Biochemist: The target is PTS glucose transporter subunit IIA from Clostridioides: MFKKLFSKNKNEEVKSNYIKGILQSPLTGKVLSITDVPDDAFSSKMLGDGIAIEPQEGVVSSPVDGEVIQVFLPSKHAICIKSEDGLEILIHIGLDTVKMNGDGFEVLVNAGDKVYCGQKLIRFNLEKIKKSVKSVITPIVITNSYDIDRVEILRTGDICIGEDLMKVYK

The starting binder is a nanobody, numbered sequentially along its chain: QVQLQESGGGLVQAGGSLRLSCAASGNVSDIATNGWYRQAPGKEREFVAGIRGRGTRYADSVKGRFTISRDNAKNTVYLQMNSLKPEDTAVYYCAAINRYTVQMYWGQGTQVTVSS

This is the structural model for those sequences.
Amino acid sequence: MFKKLFSKNKNEEVKSNYIKGILQSPLTGKVLSITDVPDDAFSSKMLGDGIAIEPQEGVVSSPVDGEVIQVFLPSKHAICIKSEDGLEILIHIGLDTVKMNGDGFEVLVNAGDKVYCGQKLIRFNLEKIKKSVKSVITPIVITNSYDIDRVEILRTGDICIGEDLMKVYK
Amino acid sequence: QVQLQESGGGLVQAGGSLRLSCAASGNVSDIATNGWYRQAPGKEREFVAGIRGRGTRYADSVKGRFTISRDNAKNTVYLQMNSLKPEDTAVYYCAAINRYTVQMYWGQGTQVTVSS
């Protein structure tokens, strides 16, 4: 029998079930169209095509197997991952959260780290964010959109970390 | 902080061409993404084109007619607009996104008027 194991990024290496081009949800929450994000940089798709999630839990996990290419410091409110198939993915926790200057965020990884689909990347205090900024809506966008044809949304409504969120077509 | 200044707008006949320029000054190393937006009278501001690294994106209405490019030595972004139509008449704004905060900077705008 073939056995697959998932683990926390602190305890043991786990072989993931990442399927190239299919991003799993990095958050547990409610799915929203990227065009409904109340921020022009995201809703215009100038940063790239993607989706947004209104989080219900304070954990961001990797949507892919890949490498951390940027942790936004000192604010800790966003992270960029490059998938092993070359997608550059920005996860931006809330809107205007740079103003919190890292308060309420705990980064669990460093730039250059290898990461696996489902690996925890950032913990955040959801209640503190709700009190500090007007929106917890969290865009997830493909920033190297010149390499892709389109994004297909695989889930509407509620989603949990690890469920299939979107498919990227070359 | 980053300042953006557009130039190159004007009046042109349908079918003609214009090249807009957007010069950036200040902390230019903070810019990750550049773009162009436009606002026609009575309409909302809309995305026209964007550039990040070597990648480009275009609104469907301008694909094949407009080309965005960047000269990093001059800290200047260009919008080459060919086969202009009266529907392209608008104030054109350049925009930039901060690498570290994901905040947008805007220029003052330059008028483009395409006569039939």

Where does it sit?

Structural biologist: Over the target's M46 and L47 loop, the neighbouring helical D40, A41 and S44, and out to H92, V98 and T143. All structures and outcomes here are computed, not measured. In each round, the mutated residues are the binder's and those they touch are the target's.

Biochemist: We begin with V to L at position 102 in CDR3, where valine rests against F42, L47 and H92. How does binding compare with the start?

Structural biologist: It is predicted to be better, so this becomes the working design. Leucine keeps H92 and trades the others for F72 and L90. Its longer reach probably suits that hydrophobic patch.

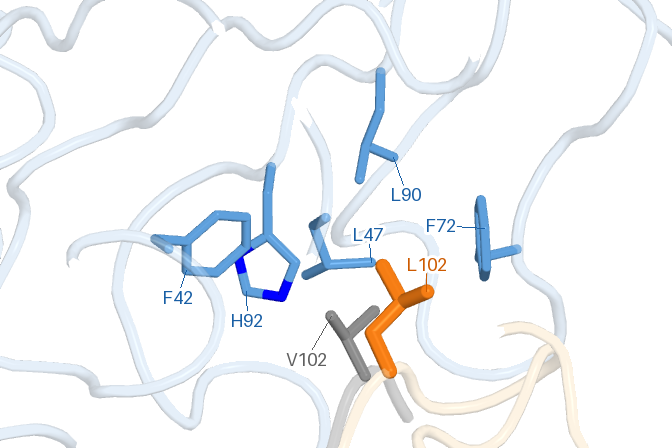
V to L at position 102 near target F42, L47, F72, L90 and H92, with the old side chain gray, the new orange and target residues blue. Dashes in these pictures mark polar contacts in a single prediction; the text goes by what most predictions agree on, which may be fewer bonds.

Biochemist: Next come G to A at position 50, G to L at 55, I to L at 97 and L to D at 102. G50 has no steady partner, G55 grazes Y146, I97 meets M46 and L47, and L102 fills its patch. What happens to binding?

Structural biologist: Predicted binding deteriorates sharply, and no reliable pose emerges. Burying aspartate among hydrophobic residues is a plausible cause, though it isn't tested alone.

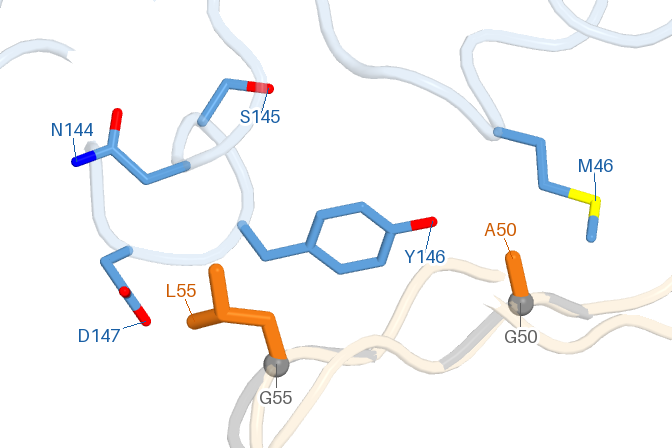
G to L at 55 and G to A at 50, overlaid on the earlier pose near target M46 and Y146.

Biochemist: In CDR3, take R to Q at position 99, Y to S at 100, T to D at 101 and Q to E at 103. R99 and Y100 brush F72, T101 lies against V98, and Q103 grazes D96. Is this a stronger binder?

Structural biologist: Yes, much stronger in the prediction, and all four mutations join the working design. Q99 hydrogen-bonds to Q70, while S100 only brushes F72, D101 H77 and V98, and E103 V98. The new bond or the more negative charge may help, but this round cannot separate them.

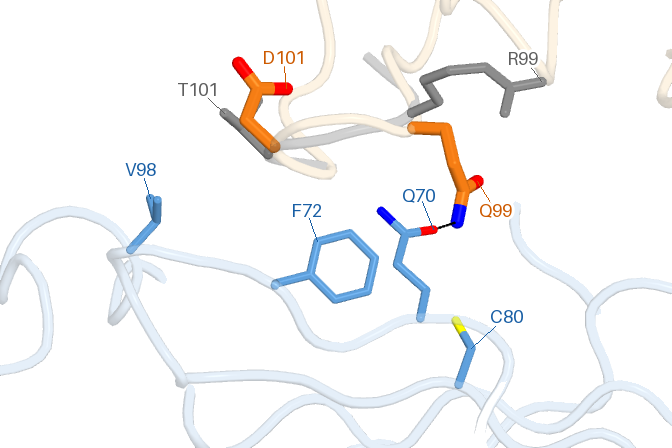
R to Q at 99 and T to D at 101, with target Q70, F72, C80 and V98.

Biochemist: Now T to S at position 33 in CDR1 and, in CDR2, R to S at 52, T to P at 56 and R to Y at 57. T33 touches M46, T56 nothing steadily, and R52 and R57 hydrogen-bond to the backbones of T143 and S44 respectively. How does it compare?

Structural biologist: It is modelled to bind far worse. S33 and Y57 bond to the backbone around M46, but both arginine bonds disappear, as does Q99's. The replacements apparently don't compensate.

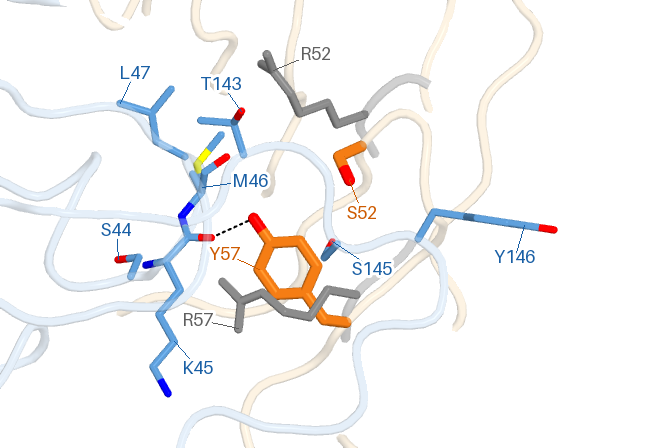
R to Y at 57 and R to S at 52, with target S44, K45, M46 and T143.

Biochemist: What happens with D to T at position 101 alone? The aspartate only skims H77 and V98.

Structural biologist: Binding is expected to fall steeply. Threonine regains the packing on V98, yet binder R52 and Q99 lose their hydrogen bonds. Aspartate may therefore matter through charge or loop shape.

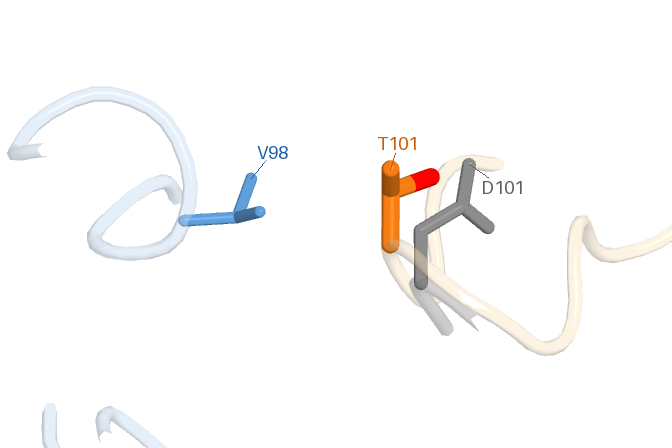
D to T at 101, beside target V98.

Biochemist: Combine R to I at position 52, S to Y at 100, D to T at 101 and L to V at 102. That replaces the T143 bond, light contacts with F72, H77 and V98, and the leucine in its patch. Is it stronger?

Structural biologist: No, the prediction is much weaker. I52 moves onto M46 and L47, V102 misses L90, and Q99 loses its bond. Threonine at 101 is already costly alone, so the others' share is unclear.

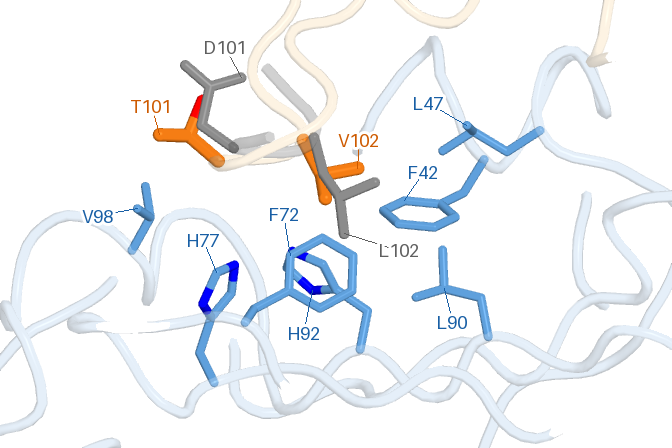
L to V at 102 and D to T at 101, with target F72, L90, H92 and V98.

Biochemist: Consider G to Y at position 50, T to I at 56, R to W at 57 and I to M at 97. G50 and T56 lack steady partners, R57 holds S44 and K45, and I97 covers A41, M46 and L47. How does this fare?

Structural biologist: Its computed binding is far worse. Y50 reaches K45 and M46, but W57 has no lasting contact, M97 keeps only L47, and binder M104 and W106 leave D40. The added bulk may disturb the fit.

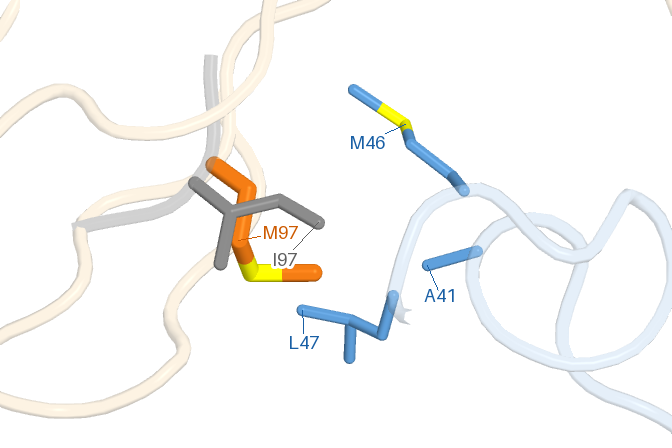
I to M at 97, with target A41, M46 and L47.

Biochemist: What about G to S at position 50, I to M at 51, R to Y at 57 and L to G at 102? Of these, only R57, on S44 and K45, and L102, in its patch, make steady contacts.

Structural biologist: Predicted binding drops heavily, with no dependable pose. Glycine would leave the hydrophobic patch uncovered, which may contribute alongside the lost arginine.

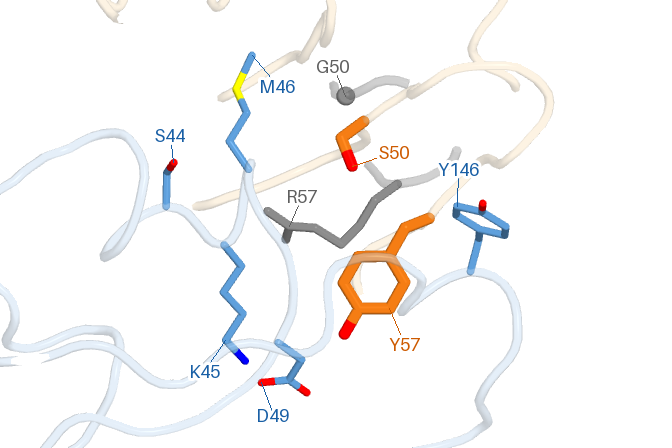
R to Y at 57 and G to S at 50, near target S44, K45 and M46.

Biochemist: M104 in CDR3 lies across D40, A41 and M46. Does M to L at position 104 give a stronger binder?

Structural biologist: No, a much weaker one is predicted. Leucine keeps D40 and A41 but misses M46, and binder F47 leaves S44. Methionine's long, flexible chain probably spans a gap that branched leucine cannot.

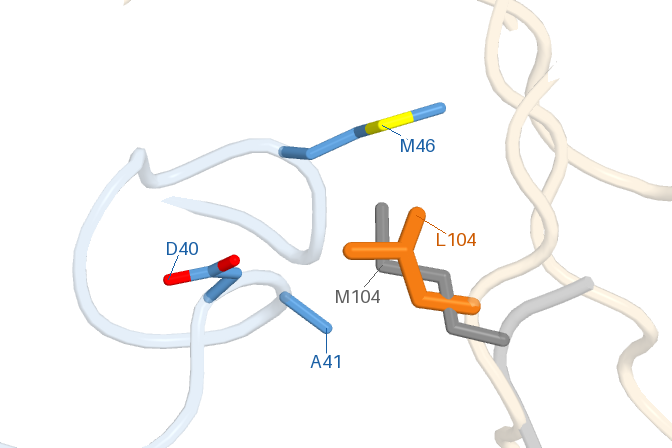
M to L at 104, with target D40, A41 and M46.

Biochemist: T33 sits against M46. How does T to F at position 33 compare?

Structural biologist: It binds worse in the model. The ring touches M46, L47 and T143, and binder R52 gains a salt bridge with E88, but binder M104 loses M46. The ring may crowd a space that is already well filled.

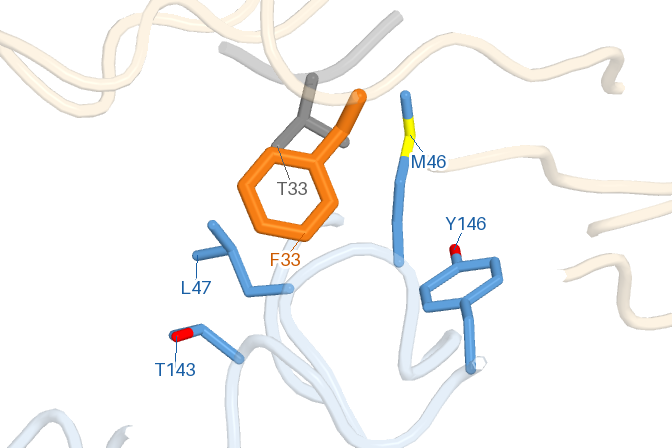
T to F at 33, with target M46, L47, T143 and Y146.

Biochemist: And what does N to G at position 34 do? That CDR1 asparagine hardly touches M46.

Structural biologist: Predicted binding stays about level, so the working design keeps N34. Glycine skims M46 too, suggesting the side chain contributes little.

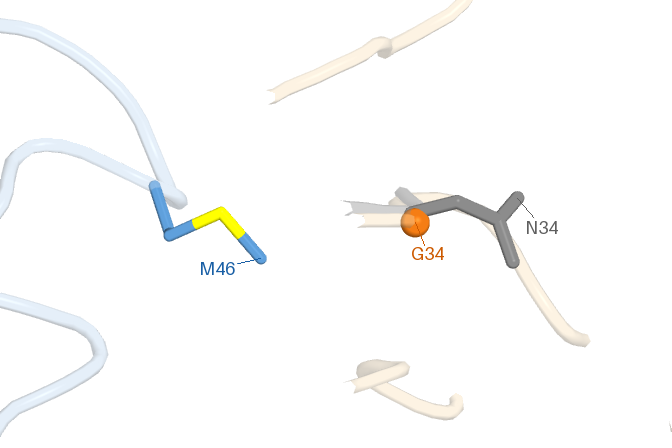
N to G at 34, beside target M46.

Biochemist: Take R to Y at position 52, G to N at 55, I to R at 97 and L to I at 102. The old residues meet T143, the edge of Y146, the M46 region and the F72 patch, respectively. Is it stronger?

Structural biologist: No, it is predicted to be far weaker, without a trustworthy pose. Arginine at 97 would put charge against hydrophobic M46 and L47, one suspect among several.

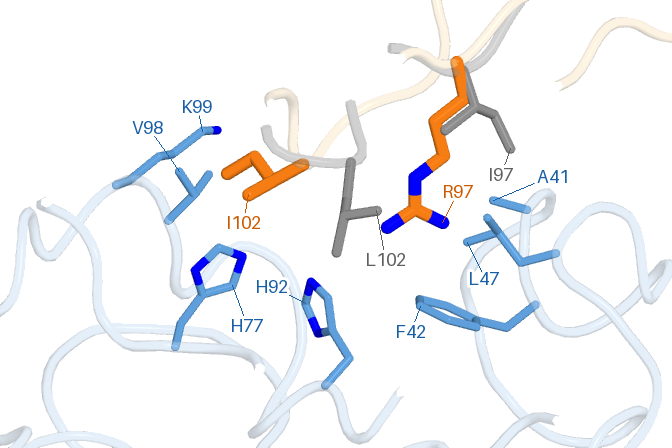
L to I at 102 and I to R at 97, overlaid on the earlier pose near target A41, L47 and H92.

Biochemist: Back to the threonine on M46: how does T to D at position 33 compare?

Structural biologist: Modelled binding is far worse. Aspartate only grazes M46 and L47, although binder R57 gains a bond to the M46 backbone. A carboxylate probably sits poorly beside these nonpolar side chains.

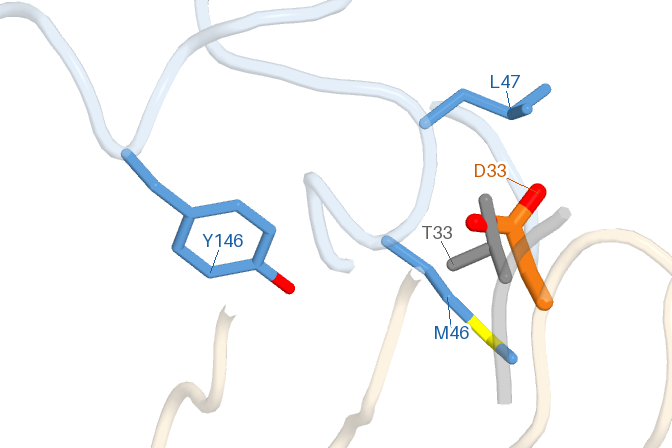
T to D at 33, with target M46, L47 and Y146.

Biochemist: Q99 hydrogen-bonds to Q70. What happens with Q to L at position 99?

Structural biologist: Binding is expected to decline. Leucine cannot make that bond and merely brushes F72, so the polar pairing seems useful.

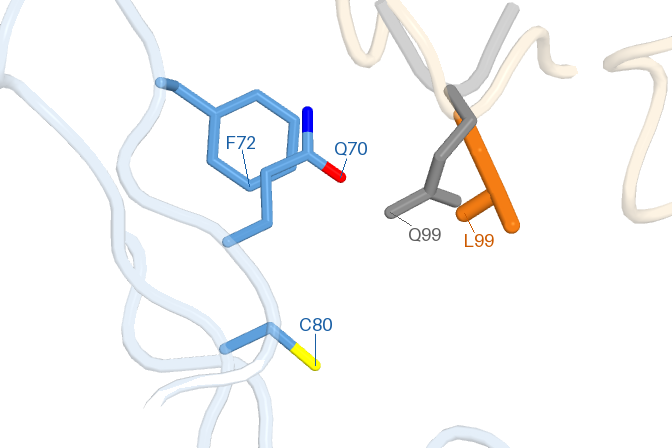
Q to L at 99, with target Q70, F72 and C80.

Biochemist: S100 has only a glancing contact with F72. Is S to P at position 100 stronger?

Structural biologist: No, much weaker by prediction. Proline brushes F72 just the same, while binder R57 loses its S44 bond. Local contacts don't explain this, though proline may restrict the loop's backbone.

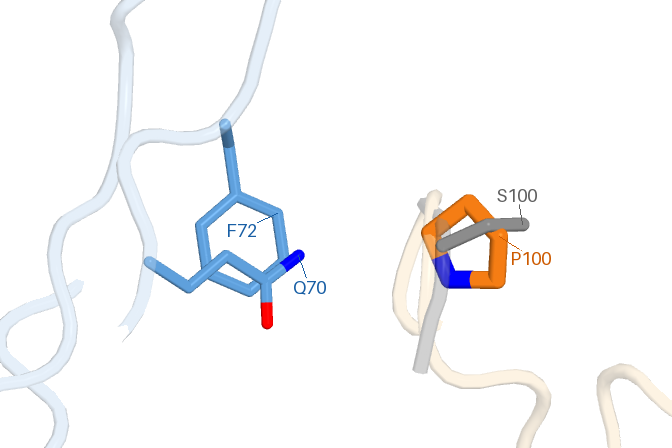
S to P at 100, with target Q70 and F72.

Biochemist: Now G to I at position 50, G to N at 55, I to V at 97 and Q to F at 99. G50 has no steady partner, G55 skims Y146, I97 covers A41, M46 and L47, and Q99 pairs with Q70. How does it compare?

Structural biologist: It comes out far worse computationally. I50 gains M46 and N55 leans on Y146, but V97 loses A41 and F99 cannot bond to Q70. Those losses may outweigh the added packing.

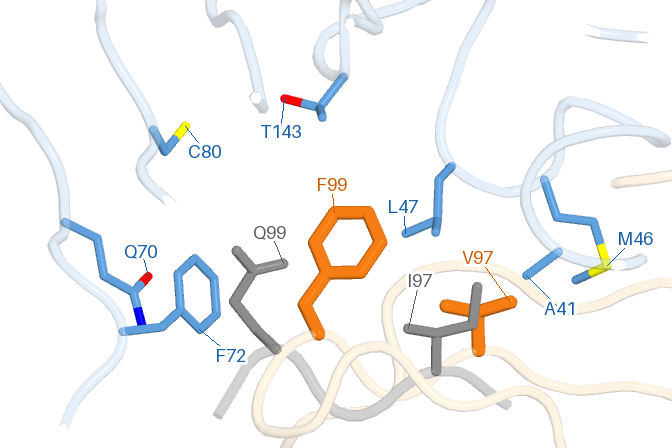
I to V at 97 and Q to F at 99, with target A41, M46, L47 and Q70.

Biochemist: G35 in CDR1 just reaches M46. What follows from G to N at position 35?

Structural biologist: A large predicted loss of binding. Asparagine presses on M46 and bonds to Y146, but binder F47 and R57 lose their S44 contacts and L102 leaves H92. A side chain here probably wedges the surfaces out of register.

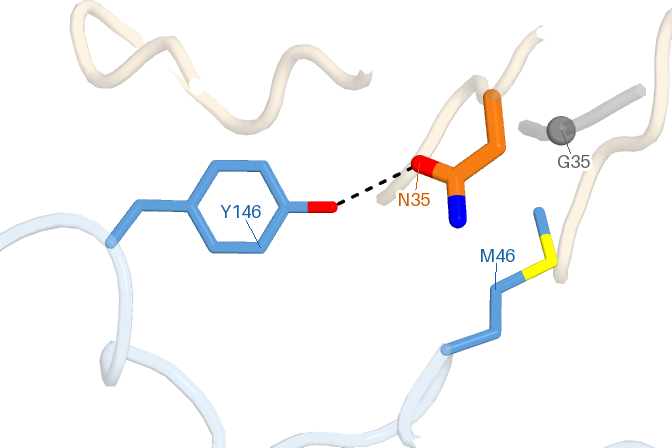
G to N at 35, with target M46 and Y146.

Biochemist: Take N to D at position 34, G to E at 35, I to V at 97 and L to I at 102. N34 and G35 skim M46, I97 spans A41, M46 and L47, and L102 meets F72, L90 and H92. Is it stronger?

Structural biologist: No, it is computed to be far weaker. The pose shifts: E35 meets M46 and Y146, V97 loses A41, I102 loses L90, and binder Y37 releases S44. Crowding at 35 is again plausible, though not isolated here.

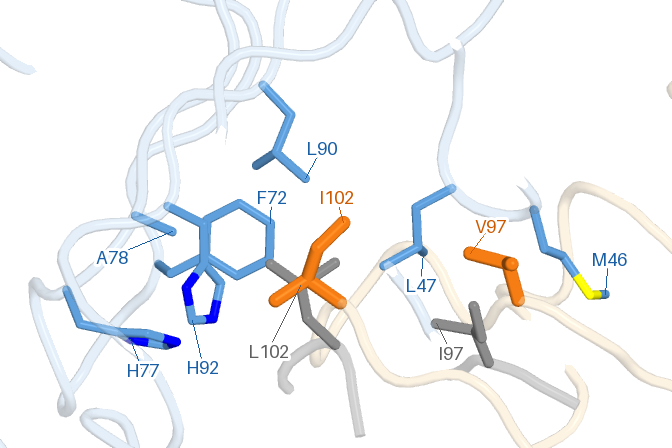
L to I at 102 and I to V at 97, with target M46, L47, F72, L90 and H92.

Biochemist: Which design is best overall?

Structural biologist: The one from round three, carrying Q99, S100, D101, L102 and E103. Its predicted binding is far better than the start's, with moderate confidence in the interface: QVQLQESGGGLVQAGGSLRLSCAASGNVSDIATNGWYRQAPGKEREFVAGIRGRGTRYADSVKGRFTISRDNAKNTVYLQMNSLKPEDTAVYYCAAINQSDLEMYWGQGTQVTVSS

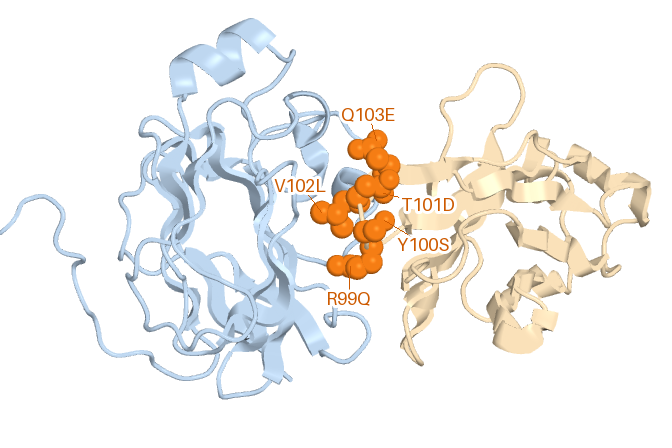
The final complex, target pale blue and binder pale orange, with side chains that differ from the start as orange spheres.

Biochemist: So what does this target want?

Structural biologist: The predictions favor enclosing target M46 with the binder's small, uncharged T33, hydrophobic I97, flexible M104 and framework aromatics Y37 and F47. They favor leucine at 102 for target F72, L90 and H92, glutamine at 99 for target Q70, and aspartate over threonine at 101. Binder R52 and R57 bond to the target's backbone, though they are only ever mutated in combinations, as is I97.

They argue against bulk or negative charge at binder position 33, replacing glycine at 35, proline at 100, leucine at 99 or 104 and, less certainly, charge at 97 or 102. New contacts appear to be a poor trade when they displace the existing ones around target S44 and M46.